# Reshaping a nanobody against a DUF7716 protein

The target, a DUF7716 domain-containing protein from Pseudonocardiaceae, has this sequence: MTGTDEARPWLTTWGEVLGALPSLRRSDMVCFGSGPSSPGDGCLVADSADLDEDEDVPPEAAERDWNTALLKEEIEDILGNLRQQIGDPSTELTLRAIAYFVDHDAFLTVG

The starting binder, a 121-residue nanobody, has this one: EVQLVESGGGLVQAGGFLRLSCELRGSIGKNFNMAWFRQAPGKEREFVAGMFDEPIYAEFVKGRFTISRDNAKSTVYLQMSSLKPEDTAIYFCARVLQLDNPTSESGVSYWGRGTQVTVSS

Predicted complex (target, then binder):
Amino acid sequence: MTGTDEARPWLTTWGEVLGALPSLRRSDMVCFGSGPSSPGDGCLVADSADLDEDEDVPPEAAERDWNTALLKEEIEDILGNLRQQIGDPSTELTLRAIAYFVDHDAFLTVG
Amino acid sequence: EVQLVESGGGLVQAGGFLRLSCELRGSIGKNFNMAWFRQAPGKEREFVAGMFDEPIYAEFVKGRFTISRDNAKSTVYLQMSSLKPEDTAIYFCARVLQLDNPTSESGVSYWGRGTQVTVSS
Repeated sequence: MTGTDEARPWLTTWGEVLGALPSLRRSDMVCFGSGPSSPGDGCLVADSADLDEDEDVPPEAAERDWNTALLKEEIEDILGNLRQQIGDPSTELTLRAIAYFVDHDAFLTVG
Repeated sequence: EVQLVESGGGLVQAGGFLRLSCELRGSIGKNFNMAWFRQAPGKEREFVAGMFDEPIYAEFVKGRFTISRDNAKSTVYLQMSSLKPEDTAIYFCARVLQLDNPTSESGVSYWGRGTQVTVSS
């Protein structure tokens, strides 16, 4: 059992997840239905190490029809790329970059 | 961790066939932008083919190679036919996340280790 304050799966919002990103486990993933457009949009943090071999998302996400997920590492890569373009991106722009990645499997280019 | 695993390389006679495979491991997505690059001895690494919204092929390989994707297996294939000795190279799978210039090495976020293709005359 981990010593974290939040049990997995953790039902939350994108705003909460982005604020907590550094404290997520390396194996954490964020499950959701469609790319986020608002910090209040719902998502579910799960530990990918807890998944069965044939599962893409945990049952709690699947029950909500939340069948898309990003690993913590992938979110960090998206943010890292965005910060190379804009030194201090807004939460809105960060969510846009995440949503773009979900839709296009690519980094958002700003400018 | 995100990994690319190539397979399917080998030794084949000119005019022959090979199918290269590249599995994306550690990423949970239904669509993915992947490309094949190659590097012949003494040469720079060059774009071969990419699976993006539409397939893109380098000029030298059009008509001989076909790129395809199996989303259920997170795998991209390069079906190579009419192979020539000049196709001899290490073939690298690449995950391309920077689409401004998608046929450039600069757009590659992750590289596979490569698989050797040798075409004897």

The site combines helical target residues (Glu73, Glu74, Asp77, Asn81, Phe101, His104), strand residues (Ala69, Leu71) and loop residues (Asp56, Asp105, Ala106, Phe107, Thr109). It offers several acidic side chains alongside a hydrophobic patch.

In the starting binder's CDR1 loop, Ser27 hydrogen-bonds to Glu74, Ile28 rests against Asp56 and Ala69, and Asn33 bonds to His104 and Asp105. In its CDR3 loop, Arg95 forms a salt bridge with Asp105, Leu97 and Leu99 lie on the patch, and Gln98 and Tyr110 hydrogen-bond to Asn81 and Asp77, respectively.

Residues are numbered sequentially along each chain, not by an antibody scheme. Every structure and outcome here is computed rather than measured. Each step modifies the current lead, the best design up to that point, and is compared with it.

## Aspartate in place of Asn33

The binder's Asn33 hydrogen-bonds to the backbone of target His104 and Asp105, and its own backbone also bonds to Asp105. True or false: with aspartate here, the binder is predicted to hold the target less tightly?

True, and the model finds no reliable bound arrangement. Aspartate has nearly the shape of asparagine, but its side chain cannot donate a hydrogen bond. It also brings a negative charge close to Asp105, and either difference could be responsible.

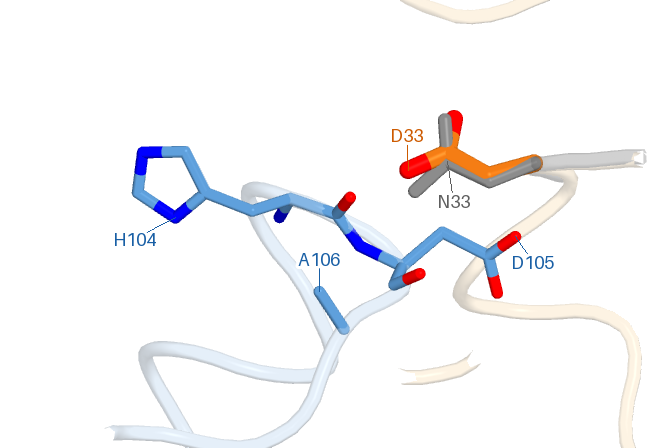
Aspartate in place of Asn33, laid onto the earlier pose, with the old side chain gray, the new one orange and target His104, Asp105 and Ala106 blue. Dashes in these pictures mark polar contacts in a single prediction; a bond that most other predictions lack is treated as absent in the text.

## Tyrosine in place of Asn33

The same Asn33 still ties CDR1 to the target's backbone. What does tyrosine in its place do to predicted affinity?

It lowers it, again leaving the pose uncertain. A large ring probably cannot reproduce the short-range bonds of a small amide. Taken with the aspartate result, this suggests that the position needs both compact size and a hydrogen-bond donor.

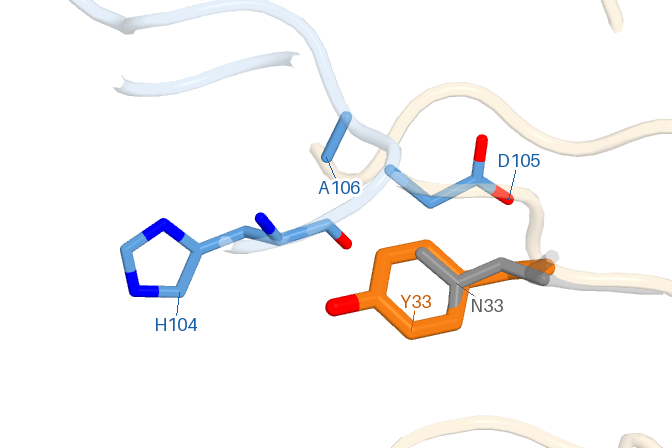
Tyrosine in place of Asn33, overlaid on the earlier pose beside target His104, Asp105 and Ala106.

## Threonine in place of Gln98, methionine in place of Ser109

In the binder's CDR3, Gln98 hydrogen-bonds to target Asn81, while Ser109 only grazes target Phe107. With threonine at 98 and methionine at 109, is the binder predicted to bind more tightly?

No, predicted binding is weaker, and the binder cannot be placed with confidence. Threonine may be too short to reach Asn81, or methionine may crowd its neighbors. Since the substitutions come together, neither can be singled out.

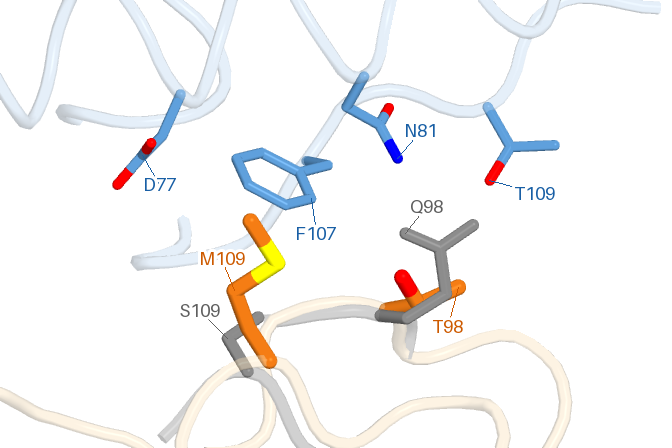
Threonine in place of Gln98 and methionine in place of Ser109, with target Asp77, Asn81, Phe107 and Thr109.

## Lysine in place of Asn31

The binder's Asn31, in CDR1, makes only glancing contact with target Asp105. If it became lysine, would the binder be expected to lose grip?

No, its predicted grip stays about the same. Lys31 brushes target Asp103 and Asp105 without forming a salt bridge, and the binder's Gln98 loses its bond to Asn81. A positive charge merely near acidic residues seems to add little. The substitution is not kept.

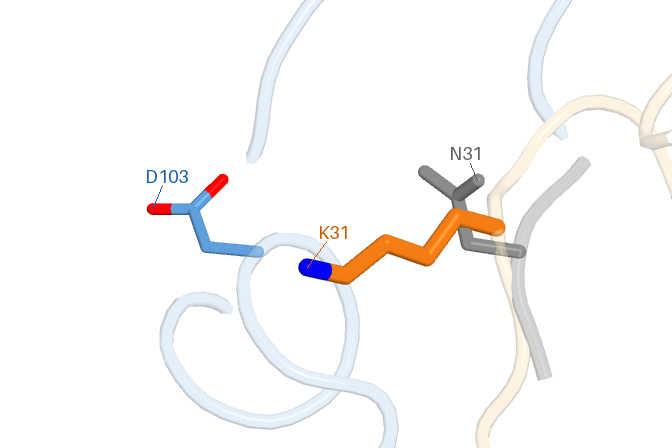
Lysine in place of Asn31, shown with target Asp103.

## Leucine in place of Asp100

The binder's Asp100, in CDR3, lightly touches target Thr109. If we introduce leucine here, should we expect an improvement?

No, the prediction is a decline, with no dependable pose. So light a contact hardly explains this. Aspartate may help shape the loop or suit a water-exposed position better than leucine does.

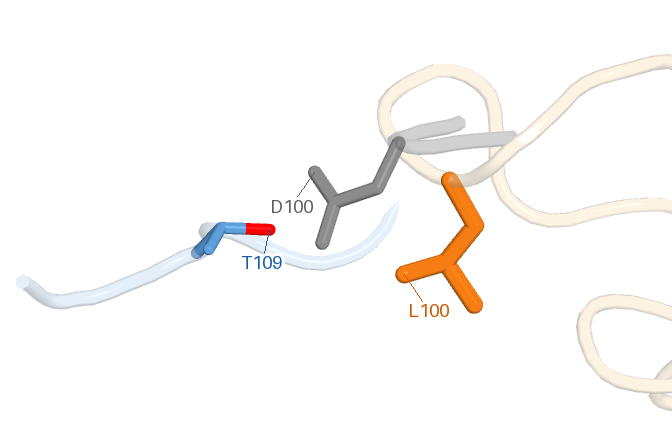
Leucine in place of Asp100, superimposed on the earlier pose near target Thr109.

## Lysine in place of Phe32

The binder's Phe32, in CDR1, scarcely reaches target Asp105. True or false: lysine in its place weakens predicted binding?

False, the variant is predicted to bind more tightly and becomes the current lead. Lys32 lies against Asp105 and hydrogen-bonds to it through its backbone. The binder's Lys30 also settles against Asp105, while Leu97 loses contact with it. A flexible, positive side chain plausibly suits this acidic loop better than an aromatic ring.

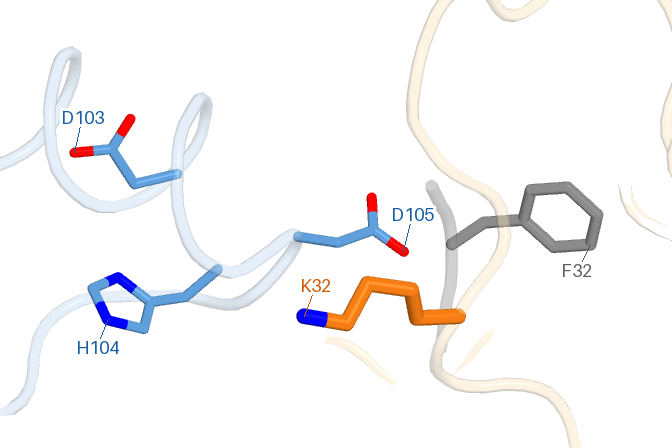
Lysine in place of Phe32, next to target Asp103, His104 and Asp105.

## Histidine in place of Lys32

The binder's new Lys32 rests on target Asp105 and makes a backbone hydrogen bond to it. What happens to predicted affinity with histidine instead?

It falls, so lysine stays. His32 keeps the backbone bond and adds a side-chain bond to Asp105. Elsewhere in the binder, Gln98 comes to rest on target Phe107, and Lys30 no longer leans on Asp105. Histidine is mostly uncharged at neutral pH, so the extra bond may not make up for the lost charge.

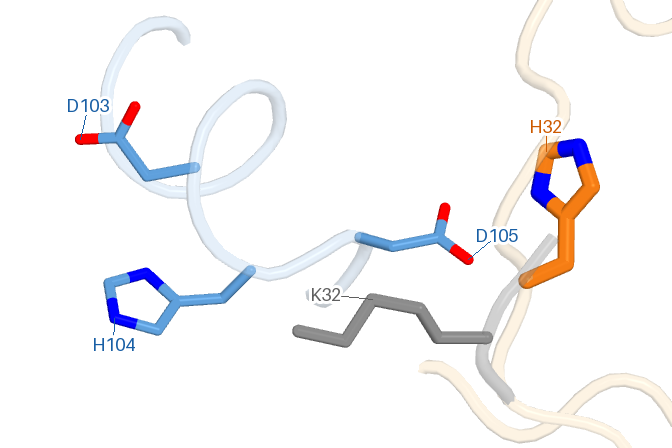
Histidine in place of Lys32, with target Asp103, His104 and Asp105.

## Tryptophan in place of Gln98

In the current lead, Gln98 hydrogen-bonds to target Asn81. Does tryptophan at this position give tighter predicted binding?

No, predicted binding is far weaker, and no convincing pose emerges. The bond to Asn81 disappeared in the Lys31 variant with little overall effect, so its loss is unlikely to be the whole cause. More probably, the bulky ring does not fit here.

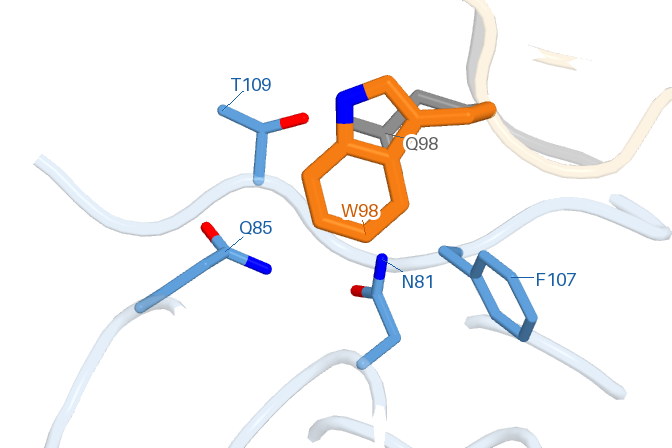
Tryptophan in place of Gln98, laid onto the earlier pose among target Asn81, Gln85, Phe107 and Thr109.

## Tyrosine in place of Lys32, phenylalanine in place of Leu97

The binder's Lys32 engages target Asp105. Its Leu97 nestles against target Phe101 and Phe107 and shares a backbone hydrogen bond with the latter. With tyrosine at 32 and phenylalanine at 97, would the predicted grip loosen?

Yes, it loosens, and the model no longer settles on a pose. Tyrosine removes the charge at 32, while phenylalanine may be too large for leucine's space. Either or both could account for the result.

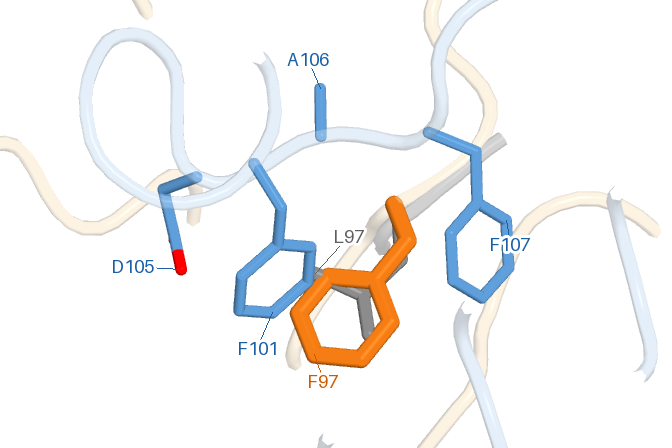
Phenylalanine in place of Leu97, with target Phe101, Asp105, Ala106 and Phe107.

## Arginine in place of Lys30

The binder's Lys30, in CDR1, hydrogen-bonds to the backbone of target Val102 and Asp103 and leans on Asp105. Should we expect arginine to improve on it?

Yes, an improvement is predicted, and this variant becomes the current lead. Arg30 forms a salt bridge with target Glu74, hydrogen-bonds to the backbone of Ala69, and touches Leu70, Phe101 and Asp105. The binder's Val2 gains a backbone bond to Glu73. Arginine's longer reach and broad charged tip may allow these contacts in this version of the binder.

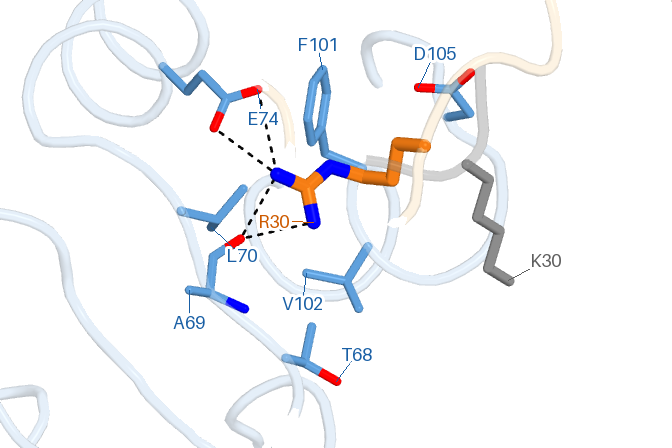
Arginine in place of Lys30, surrounded by target Thr68, Ala69, Leu70, Glu74, Phe101, Val102 and Asp105.

## Isoleucine in place of Asn101

The binder's Asn101, in CDR3, has no lasting contact with the target. True or false: isoleucine here is predicted to bind less tightly?

False, predicted binding tightens, and isoleucine is carried forward. Ile101 makes no steady contact either, and the binder's Asp100 loses a hydrogen bond to target Thr109. The contacts do not explain the gain, though a branched side chain might restrain the loop.

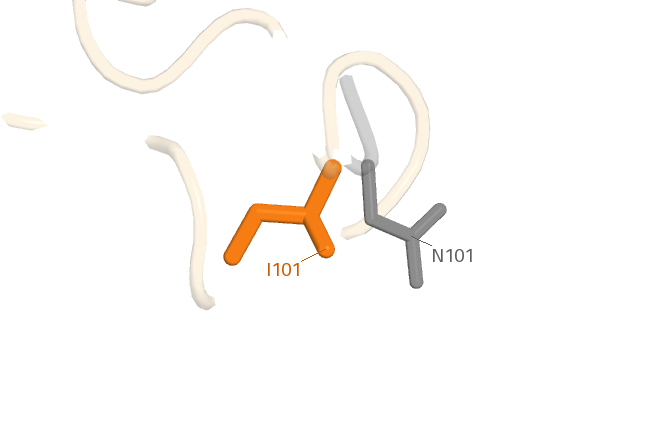
Isoleucine in place of Asn101, with no target residue close enough to be drawn.

## Alanine in place of Gly107

The binder's Gly107 is another CDR3 residue without a steady partner on the target. How does alanine in its place affect predicted affinity?

It reduces it, and the current lead stands. Ala107 also stays clear of the target, although the binder's Val2 now rests against Glu73. These contacts offer no reason for the decline. Alanine permits fewer backbone shapes than glycine, so any effect is probably indirect.

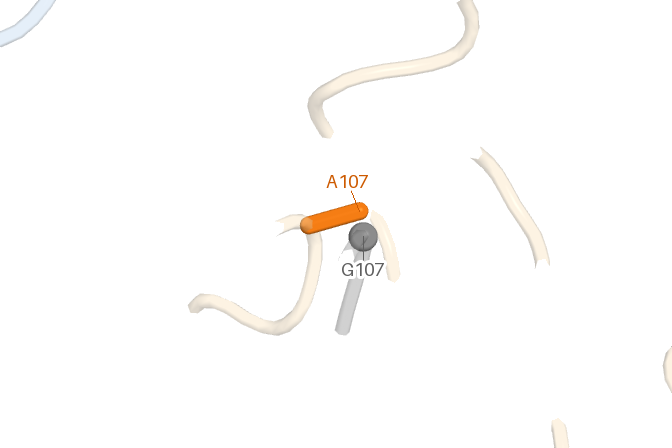
Alanine in place of Gly107, with no target residue near enough to appear.

## Histidine in place of Arg30, alanine in place of Leu97

In the current lead, the only steady contact left to Arg30 is with target Asp105. The binder's Leu97 still sits on target Phe101 and Phe107, with its backbone bond to Phe107. Is a variant with histidine at 30 and alanine at 97 predicted to bind more tightly?

No, it is predicted to bind far more weakly, with no trustworthy pose. Alanine would leave much of the aromatic patch uncovered, and histidine gives up reach and most of the charge. The step cannot separate these effects.

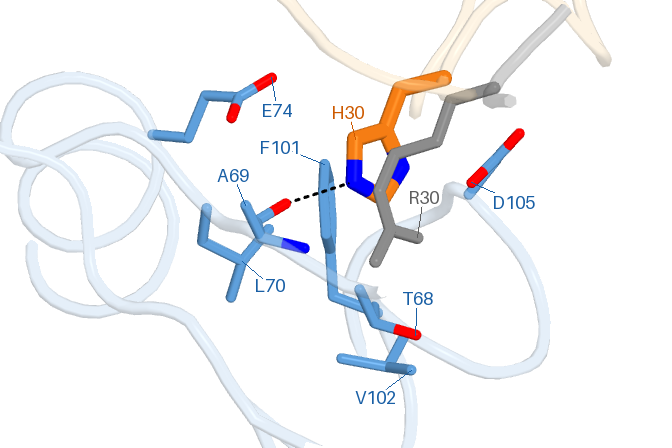
Histidine in place of Arg30, with target Thr68, Ala69, Leu70, Glu74, Phe101, Val102 and Asp105.

## Lysine in place of Arg30, alanine in place of Gly107

The binder's Arg30 rests on target Asp105, and its Gly107 has no steady contact. With lysine back at 30 and alanine at 107, would the binder be expected to lose grip?

No, its predicted grip tightens, and both substitutions enter the current lead. Neither Lys30 nor Ala107 holds a steady contact, so the contacts leave the gain unexplained. Alanine alone was unfavorable, which means lysine does better than arginine when Ala107 is present. Since arginine did better earlier, the preference at 30 seems to depend on the rest of the binder.

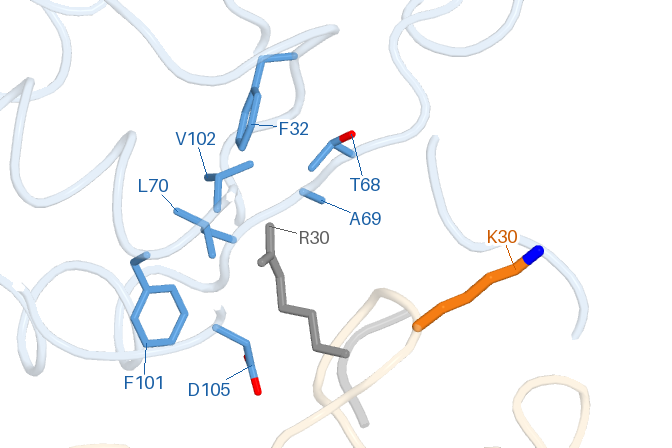
Lysine in place of Arg30, with the target's Phe32, Thr68, Ala69, Leu70, Phe101, Val102 and Asp105.

## Arginine in place of Leu97

The binder's Leu97 continues to cover target Phe101 and Phe107 and to pair with the backbone of Phe107. If we introduce arginine, should we expect a better binder?

No, a large decline is predicted, and the pose becomes uncertain. Although the wider site is acidic, this spot is hydrophobic, and burying a long, charged side chain there is probably costly. The paired changes involving phenylalanine and alanine are also consistent with a need for leucine's size and character.

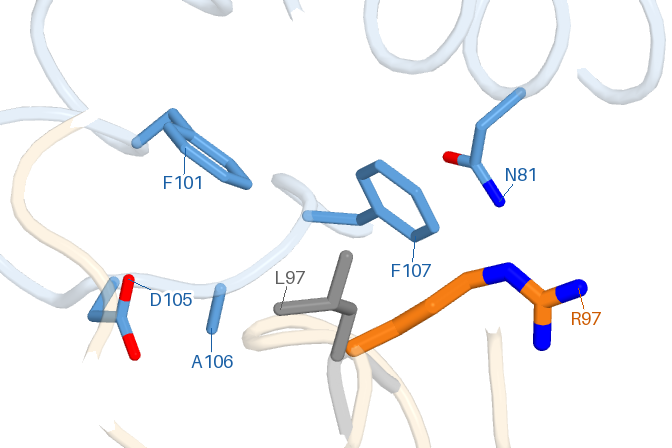
Arginine in place of Leu97, overlaid on the earlier pose with target Asn81, Phe101, Asp105, Ala106 and Phe107.

## Lysine in place of Val96

The binder's Val96, between Arg95 and Leu97, just skims target Asp105. True or false: lysine here is predicted to weaken binding?

True, and by a large margin. Lys96 finds no steady partner. The binder's Lys32 trades a salt bridge with Asp105 for a backbone bond and simple contact, while Asn33 loses its own backbone bond and close fit to that residue. Valine may therefore help position the residues around Asp105.

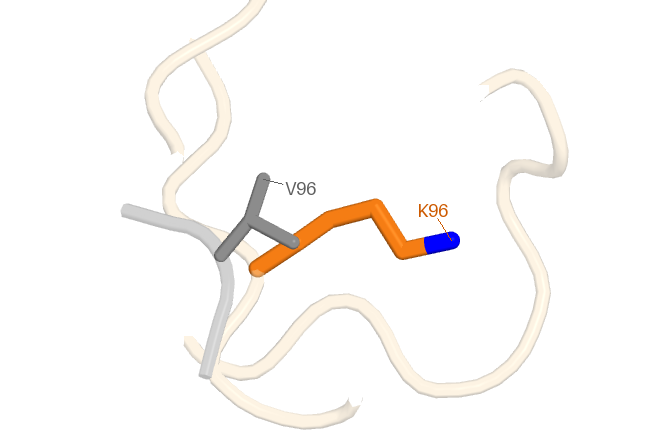
Lysine in place of Val96, with no target residue within drawing range.

## The resulting design

The best design overall carries lysine in place of Phe32, isoleucine in place of Asn101 and alanine in place of Gly107, with position 30 back at its original lysine. It is predicted to bind far better than the starting nanobody, and its interface is modelled with confidence.

Its sequence is: EVQLVESGGGLVQAGGFLRLSCELRGSIGKNKNMAWFRQAPGKEREFVAGMFDEPIYAEFVKGRFTISRDNAKSTVYLQMSSLKPEDTAIYFCARVLQLDIPTSESAVSYWGRGTQVTVSS

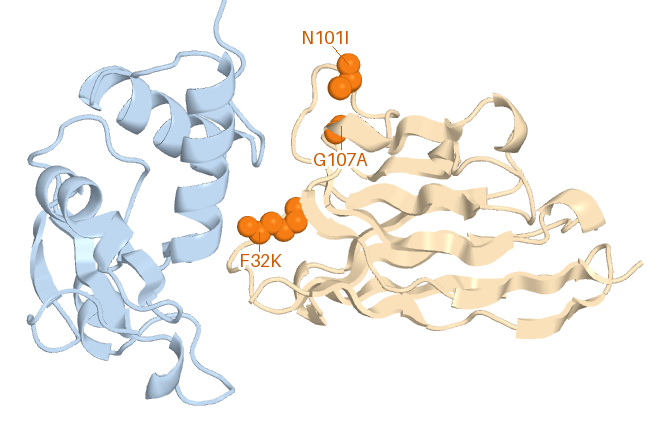
The whole final complex, with the target pale blue, the binder pale orange and side chains that differ from the start as orange spheres.

## What this target wants from a binder

The predictions favor surrounding target Asp105 with positive charges and hydrogen bonds. The binder's Lys32 and Arg95 form salt bridges with it, and the small amide of Asn33 bonds to its backbone. Next door, they favor a medium-sized hydrophobic side chain, Leu97, on target Phe101 and Phe107, with Leu99 against Ala106.

Other binder residues complete the modelled interface, although none was varied. Val2 and Tyr110 meet target Glu73, Val2 and Ser27 meet Glu74, Tyr110 hydrogen-bonds to Asp77, and Ile28 rests on Asp56.

The predictions argue against an acid or a large ring at binder position 33, a ring at 32, tryptophan at 98 and leucine at 100. They also discourage adding positive charge indiscriminately: it helps at 32, changes little at 31, and is strongly disfavored at 96 and 97. Positions 30, 101 and 107 influence predicted binding without steadily touching the target in the final model, so they are best judged in the context of the whole binder.